Side-chain replacements in a nanobody against an Aliarcobacter lanthieri WGR domain

The starting design is a 118-residue nanobody (VHH) modelled against a WGR domain-containing protein from Aliarcobacter lanthieri, where it lies across a helix and the neighbouring strands. All structures and binding outcomes here are computed predictions, with no assay behind them.

Target sequence: MTVVLKKSVNKNERYYNISILANLFGDYIVERIFGNTRYSSPTGHLKSIFTNKKEAYSYLEKILSSKIKKGYKIFSSSIDTNYEHKRNI

Starting design: QVKLEESGGGLVQAGGSLRLSCAASGRTSSIFLLGWFRQTPGKERELVAAIITKDGYTHYADSVKGRFTISRDNAKSTVYLQMNSLKPEDTAVYYCAALFSESFQWYWGPGTQVTVSS

Backbone model:
């Protein structure tokens, strides 16, 4: 489950990818990978581990809100579904 | 669960205007972000405009700033996209989208076609 954020400043494009994964031990890992799209390697890679699902998603919401307010634009994640004429799940 | 229903799409000449509406129903209190994406064939969906539901903060893609305005009727959980000064490159399927805070998953409307002729 990943949300991709991008921000352009002149000729530079920065990215900020946020994902959440549950591991086999029941922990929730919030992973943040960010950098400049010009380079093949990210400039930062952070992991935060939560034993509580609610805390993990609250953390994600806080980060996402902060980045949107700083001018990052949301791109659709690769997780996707087109729910055309279907009920939400 | 959330149901999203769009309306207002259609064919319009360049320079014209359209207003899109999206009615959200169901568990709308769990929506973190509500807004509009658009997609052309062969490309990823791109954000057009969105509102953060808790504080009403609005956000726009650079390509639509000054031309498009997003607004919200909080009483009805309806979001609107006023599209002015339309260009042929605005031609796309426009999707209402909601990001759920509990699951961090996107919910999408069925989409509405906007076609801008030159």
């Amino acid at each position: 489950m990943t949300v991709v954020l991008k921000k352009s400043v002149n000729k530079n494009e920065r990215y900020y990818n946020i994902s959440i994964l549950a591991n086999l031990f029941g922990d929730y890992i919030v992973e943040r990978i960010f950098g400049n799209t010009r380079y093949s390697s990210p400039t930062g890679h952070l992991k935060s581990i939560f034993t509580n699902k609610k805390e993990a998603y609250s953390y994600l919401e806080k980060i996402l809100s902060s980045k949107i307010k700083k001018g990052y634009k949301i791109f659709s994640s690769s997780i996707d579904t087109n729910y055309e004429h279907k009920r939400n799940i | 669960q959330v149901k999203l229903e769009e309306s207002g799409g259609g064919l319009v000449q360049a320079g014209g205007s359209l207003r899109l509406s999206c009615a959200a129903s169901g568990r709308t209190s769990s929506i973190f972000l509500l807004g509009w994406f658009r997609q052309t064939p062969g490309k990823e969906r791109e954000l057009v405009a969105a509102i953060i539901t808790k504080d009403g903060y609005t956000h726009y893609a650079d390509s639509v700033k000054g031309r498009f305005t997003i607004s919200r009727d909080n009483a009805k959980s309806t979001v609107y996209l006023q599209m002015n000064s339309l260009k042929p490159e605005d031609t796309a399927v426009y999707y209402c989208a909601a990001l759920f805070s509990e699951s961090f998953q996107w919910y999408w409307g069925p989409g509405t076609q906007v076609t801008v002729s030159s």

Numbering is sequential along each chain and follows no antibody scheme. On the target helix, binder Phe32 (CDR1) covers Glu61, Leu64 and Ser65. From CDR2, Ile52 and His59 meet target Ile68, while binder Tyr57 rests against target Lys69 and Asp55 forms a salt bridge with that lysine. Phe104 (CDR3) sits among target Met1, Val3, Tyr57, Leu60 and Leu64. On the adjacent strand, target Ile74 is surrounded by binder Leu33, Phe37, Leu47 and Trp106, and target Lys73 pairs with framework Asp62.

1. Candidate p.Ser103Asn, in CDR3, ranks higher than the start and becomes the running best. Serine and asparagine both only graze target Met1 and Tyr57. The nanobody shifts its pose, and framework Phe37 leaves target Ile74. These contacts do not explain the gain.

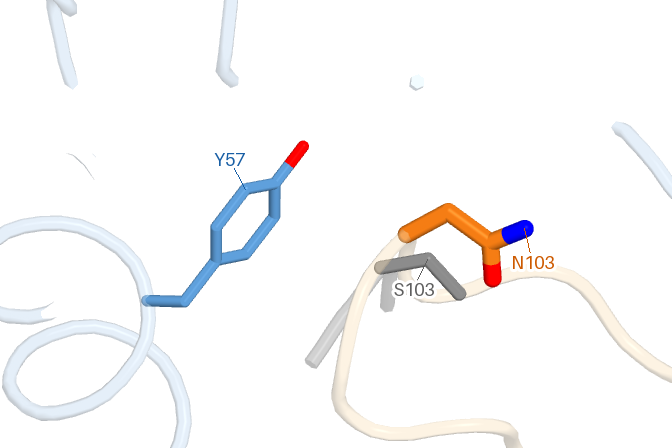
Binder p.Ser103Asn beside target Tyr57, with the old side chain gray, the new one orange and target residues blue. In every panel, a dashed line is a polar contact in that particular model; the text counts only contacts that most of the models share.

2. In CDR1, p.Phe32Asp brings a large predicted loss and is dropped. The phenyl ring lies against target Glu61 and Leu64, whereas the aspartate candidate cannot be placed reliably. The likely cost is twofold: the leucine loses nonpolar cover, and a negative charge arrives beside a glutamate.

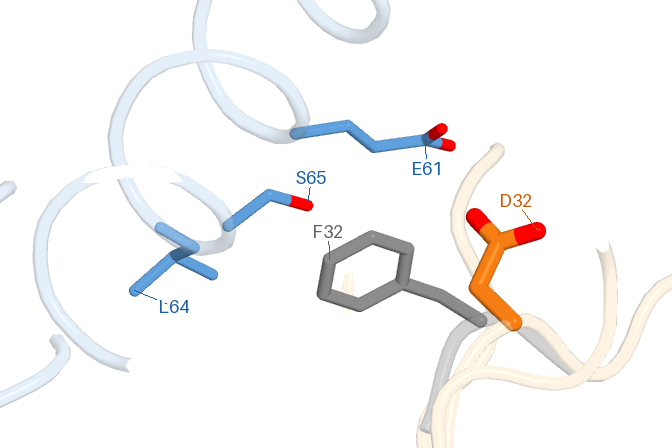
Binder p.Phe32Asp laid onto the earlier design's pose, with target Glu61, Leu64 and Ser65.

3. The CDR3 replacement p.Trp106Leu is predicted to be advantageous and is carried forward. Tryptophan contacts target Ile74, while leucine settles farther along the strand, on Ser76 and Ser77, as the pose shifts. Binder Phe32 gains target Ile68, and framework Glu44 and Leu47 gain target Phe75 and Lys73, respectively. That lysine loses its contact with binder His59 and its salt bridge with Asp62. The smaller side chain may allow a seating that is worth more than the lost ion pair.

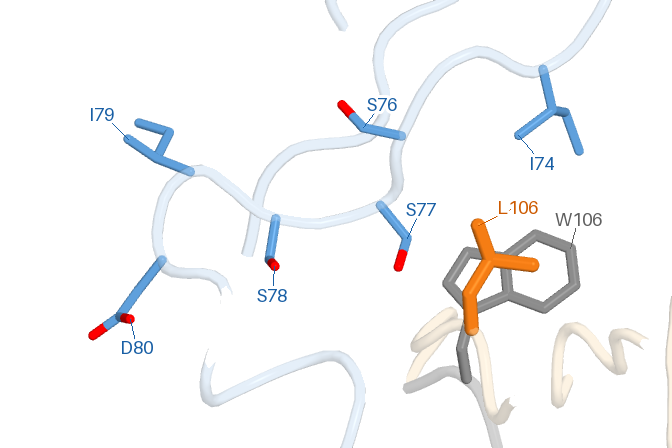
Binder p.Trp106Leu with target Ile74 and the stretch from Ser76 to Asp80.

4. With p.Tyr107Ala, also in CDR3, the design ranks far lower, so tyrosine stays. Its ring only brushes target Arg87, yet the alanine candidate has no dependable pose. So slight a contact does not account for the loss; the tyrosine may instead support the loop's shape.

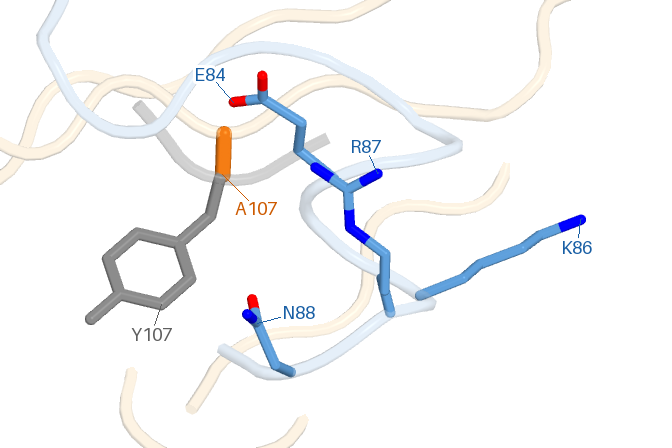
Binder p.Tyr107Ala near target Glu84, Lys86, Arg87 and Asn88.

5. The CDR2 pair p.Ile52Phe + p.Tyr57Leu is predicted to be severely damaging and is set aside. In the running best, both positions touch target Ile68, and the tyrosine also meets target Lys69. After the change, the binding mode is uncertain. Crowding by the new ring or removal of the old one could be responsible.

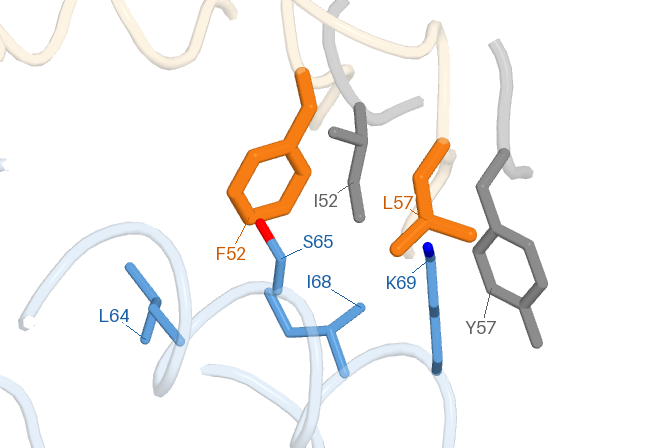
Binder p.Ile52Phe + p.Tyr57Leu with target Leu64, Ser65, Ile68 and Lys69.

6. For p.Asp55Tyr + p.Phe104Val, predicted affinity is much lower, and neither replacement is kept. The first removes the CDR2 charge that pairs with target Lys69. The second shrinks the CDR3 side chain lodged among target Met1, Tyr57, Leu60, Glu61 and Leu64. No convincing complex emerges, and either change could be the cause.

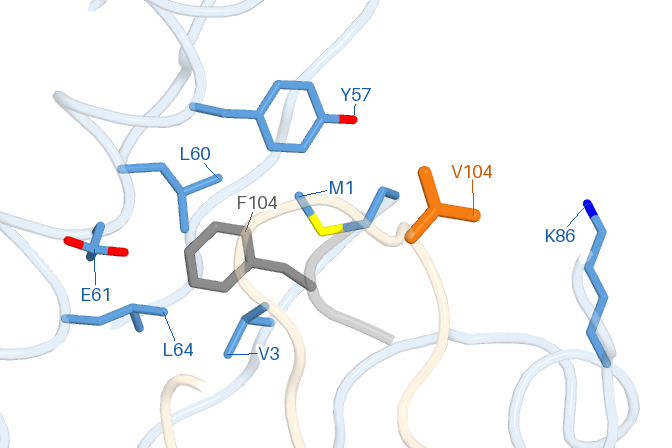
Binder p.Phe104Val laid onto the earlier design's pose, with target residues including Met1, Val3, Tyr57, Leu60 and Leu64.

7. The reversion p.Asn103Ser ranks far below the running best, so Asn103 remains. Again, either side chain makes only glancing contact with target Met1 and Tyr57. Elsewhere, binder Phe32 loses target Ile68, while binder Leu33 and His59 pick up target Ile74 and Lys73. Asparagine is now preferred in two backgrounds, perhaps through an effect on CDR3 conformation.

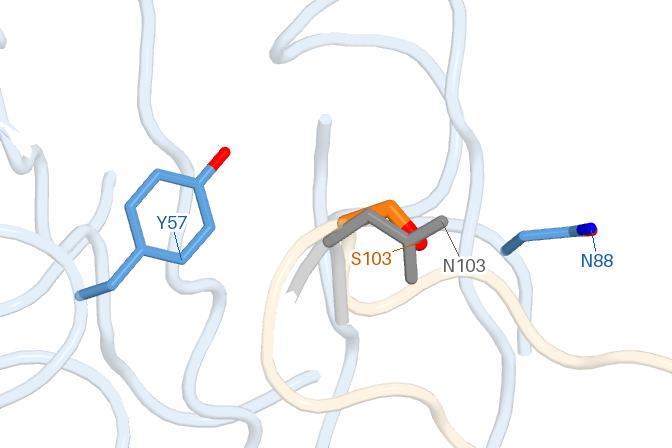
Binder p.Asn103Ser with target Tyr57 and Asn88.

8. Candidate p.Ser101His + p.Phe104Leu gives a large predicted loss and is discarded. Within CDR3, Ser101 skims target Tyr57 and Glu61, while Phe104 occupies the largely nonpolar patch beside them. The candidate finds no trustworthy placement. Leucine may fill the patch less well than a flat ring, but histidine could also interfere.

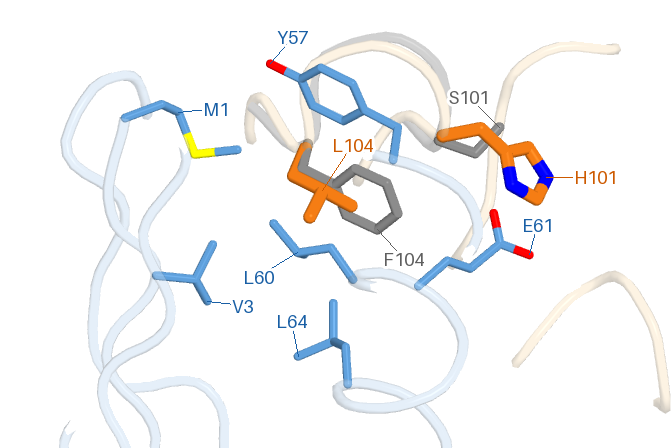
Binder p.Ser101His + p.Phe104Leu among target Met1, Val3, Tyr57, Leu60, Glu61 and Leu64.

9. In CDR2, p.Asp55Gln + p.Tyr57Ser ranks far lower, leaving the running best unchanged. Neutral glutamine cannot reproduce the salt bridge to target Lys69, and serine is too short to replace a ring lying over target Ile68 and Lys69. The pose becomes unreliable, plausibly because both holds on this end of the helix weaken together.

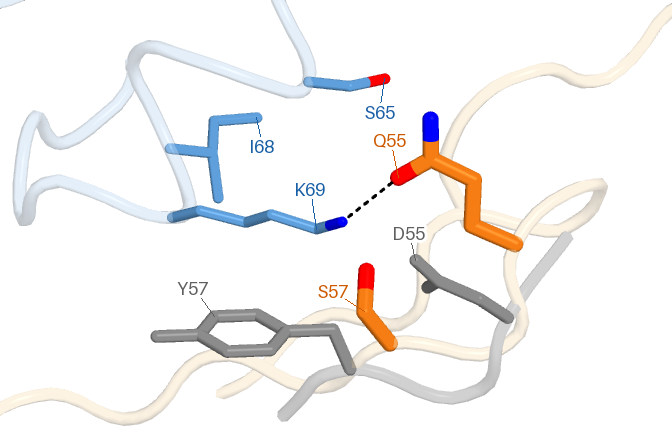
Binder p.Asp55Gln + p.Tyr57Ser beside target Ser65, Ile68 and Lys69.

10. Combining p.Ile52Phe + p.Asp55Tyr is predicted to be strongly damaging, and both original residues stay. Bulky rings replace the branched side chain against target Ile68 and the carboxylate paired with target Lys69, and no clear binding mode remains. Added bulk and lost charge are both possible causes, since neither replacement is tested alone.

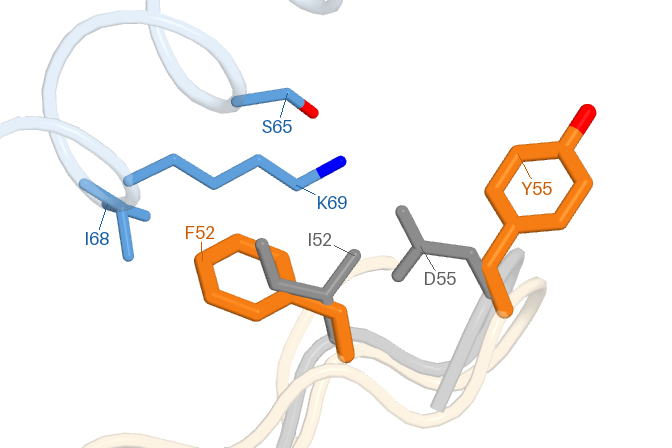
Binder p.Ile52Phe + p.Asp55Tyr laid onto the earlier design's pose, with target Ser65, Ile68 and Lys69.

11. With p.Phe32Leu, predicted affinity is far lower, so Phe32 is retained. The ring now spans target Glu61, Leu64, Ser65 and Ile68, and the leucine candidate cannot be positioned with confidence. Taken with the aspartate result, this suggests that nonpolar character alone is insufficient and that the ring's breadth matters.

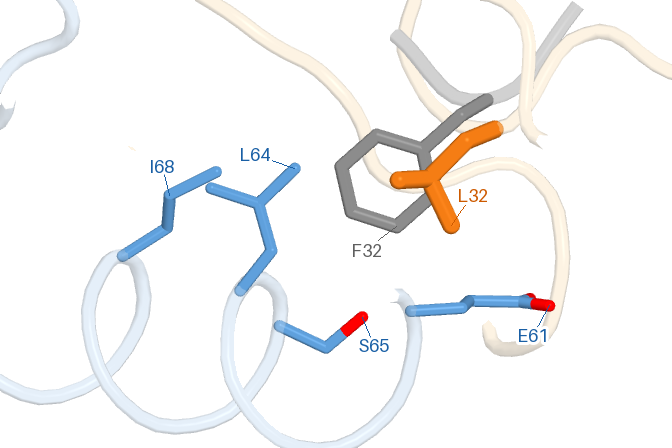
Binder p.Phe32Leu facing target Glu61, Leu64, Ser65 and Ile68.

12. The CDR3 replacement p.Ser101Arg yields a predicted gain and enters the running best. Serine scarcely reaches target Tyr57 and Glu61, whereas arginine lies along Glu61 and forms a salt bridge with it. Binder Lys54 gives up its own bridge to that glutamate. The benefit may therefore come from a better-placed positive partner that also adds packing.

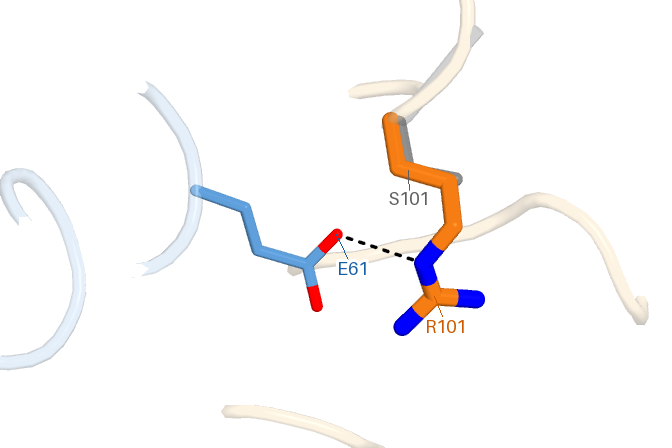
Binder p.Ser101Arg beside target Glu61.

13. Candidate p.Gln105Leu is predicted to be tolerated, ranking about level with the running best, and is not adopted. This CDR3 glutamine rests on target Ile79, and leucine touches both Ser78 and Ile79. Extra nonpolar surface here brings no evident advantage.

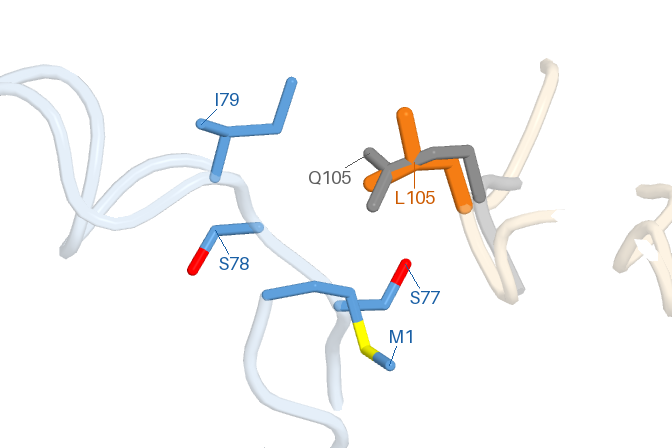
Binder p.Gln105Leu with target Met1, Ser77, Ser78 and Ile79.

14. The CDR3 pair p.Leu99Met + p.Phe100Leu ranks higher, and both replacements are carried forward. Leu99 makes only marginal contact with target Leu64, Ile74 and Ser77, while methionine nestles against target Val3 and Ile74. Position 100 has no persistent target contact before or after. The longer, flexible methionine offers a plausible explanation, though its contribution is not isolated.

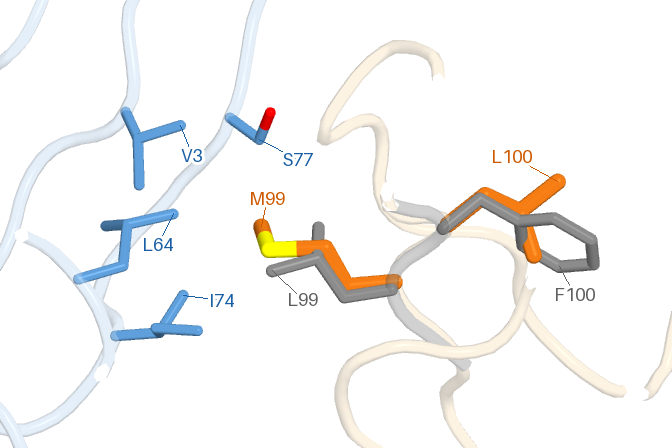
Binder p.Leu99Met + p.Phe100Leu with target Val3, Leu64, Ile74 and Ser77.

15. For p.Leu106Thr, the predicted loss is large, and leucine stays. Threonine trades packing against target Ser76 and Ser77 for a hydrogen bond to Ser77. Binder Phe32 and Tyr57 both lose target Ile68, although binder Leu33 gains it, and Gln105 loses its hydrogen bond to the target Ser78 backbone. With leucine also preferred over tryptophan, a medium-sized nonpolar side chain seems to seat the interface best.

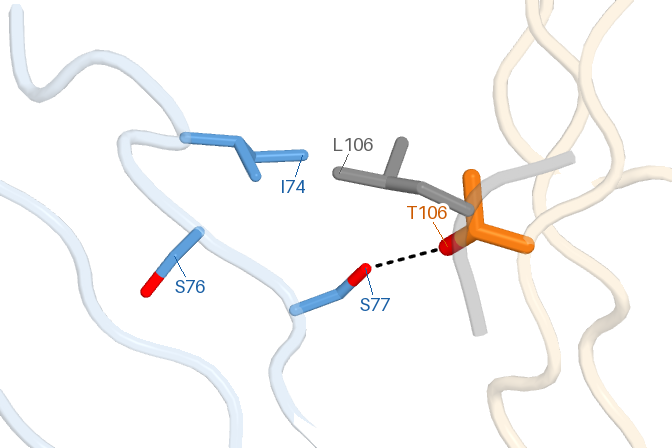
Binder p.Leu106Thr beside target Ile74, Ser76 and Ser77.

16. On its own, p.Phe104Val ranks far lower and is not kept. Valine still contacts target Met1, Tyr57, Leu60 and Leu64, exchanges Glu61 for Val3, and keeps the backbone hydrogen bond to target Ser77. Along the strand, however, binder Leu33 loses target Ile74, Leu106 loses target Ser76, and Gln105 loses its bond to the target Ser78 backbone. The smaller side chain probably underfills the patch and unsettles its neighbours.

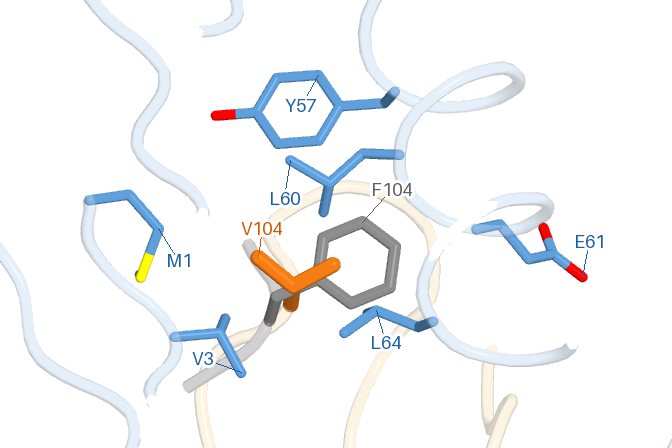
Binder p.Phe104Val among target Met1, Val3, Tyr57, Leu60, Glu61 and Leu64.

The overall best is candidate 14, which carries p.Leu99Met + p.Phe100Leu + p.Ser101Arg + p.Ser103Asn + p.Trp106Leu. It ranks far higher than the start, and its interface is predicted with confidence.

Final design: QVKLEESGGGLVQAGGSLRLSCAASGRTSSIFLLGWFRQTPGKERELVAAIITKDGYTHYADSVKGRFTISRDNAKSTVYLQMNSLKPEDTAVYYCAAMLRENFQLYWGPGTQVTVSS

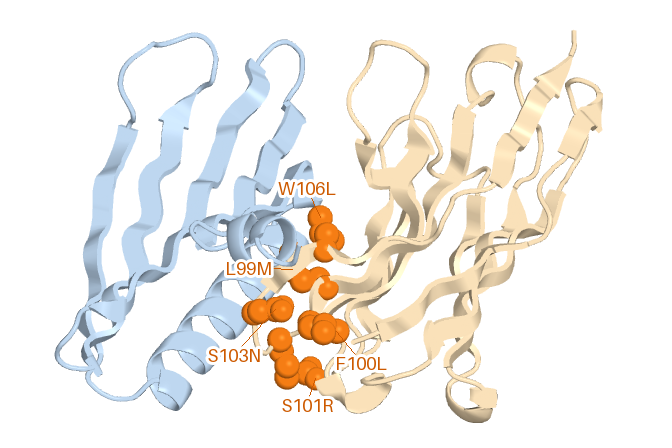
The whole final complex, with the target pale blue, the binder pale orange and side chains that differ from the start as orange spheres.

Against this target, the predictions favor two aromatic anchors: binder Phe32 across the helix, and Phe104 in the patch formed by target Met1, Tyr57, Leu60 and Leu64. Complementary charges flank them, with binder Arg101 facing target Glu61 and Asp55 facing target Lys69. Binder Ile52, Asp55 and Tyr57 are best kept as a group around target Ile68 and Lys69, although their individual shares are unresolved.

Along the strands, the predictions favor leucine at binder position 106, and Met99 against target Val3 and Ile74, the latter tested only together with Leu100. Binder position 105 accepts glutamine or leucine, while Asn103 and Tyr107 are worth keeping despite their faint contacts. The changes to avoid are shrinking either anchor, putting an acid at binder position 32, stripping CDR2 of its hold on the helix, and exchanging the packing of Leu106 for a small polar contact.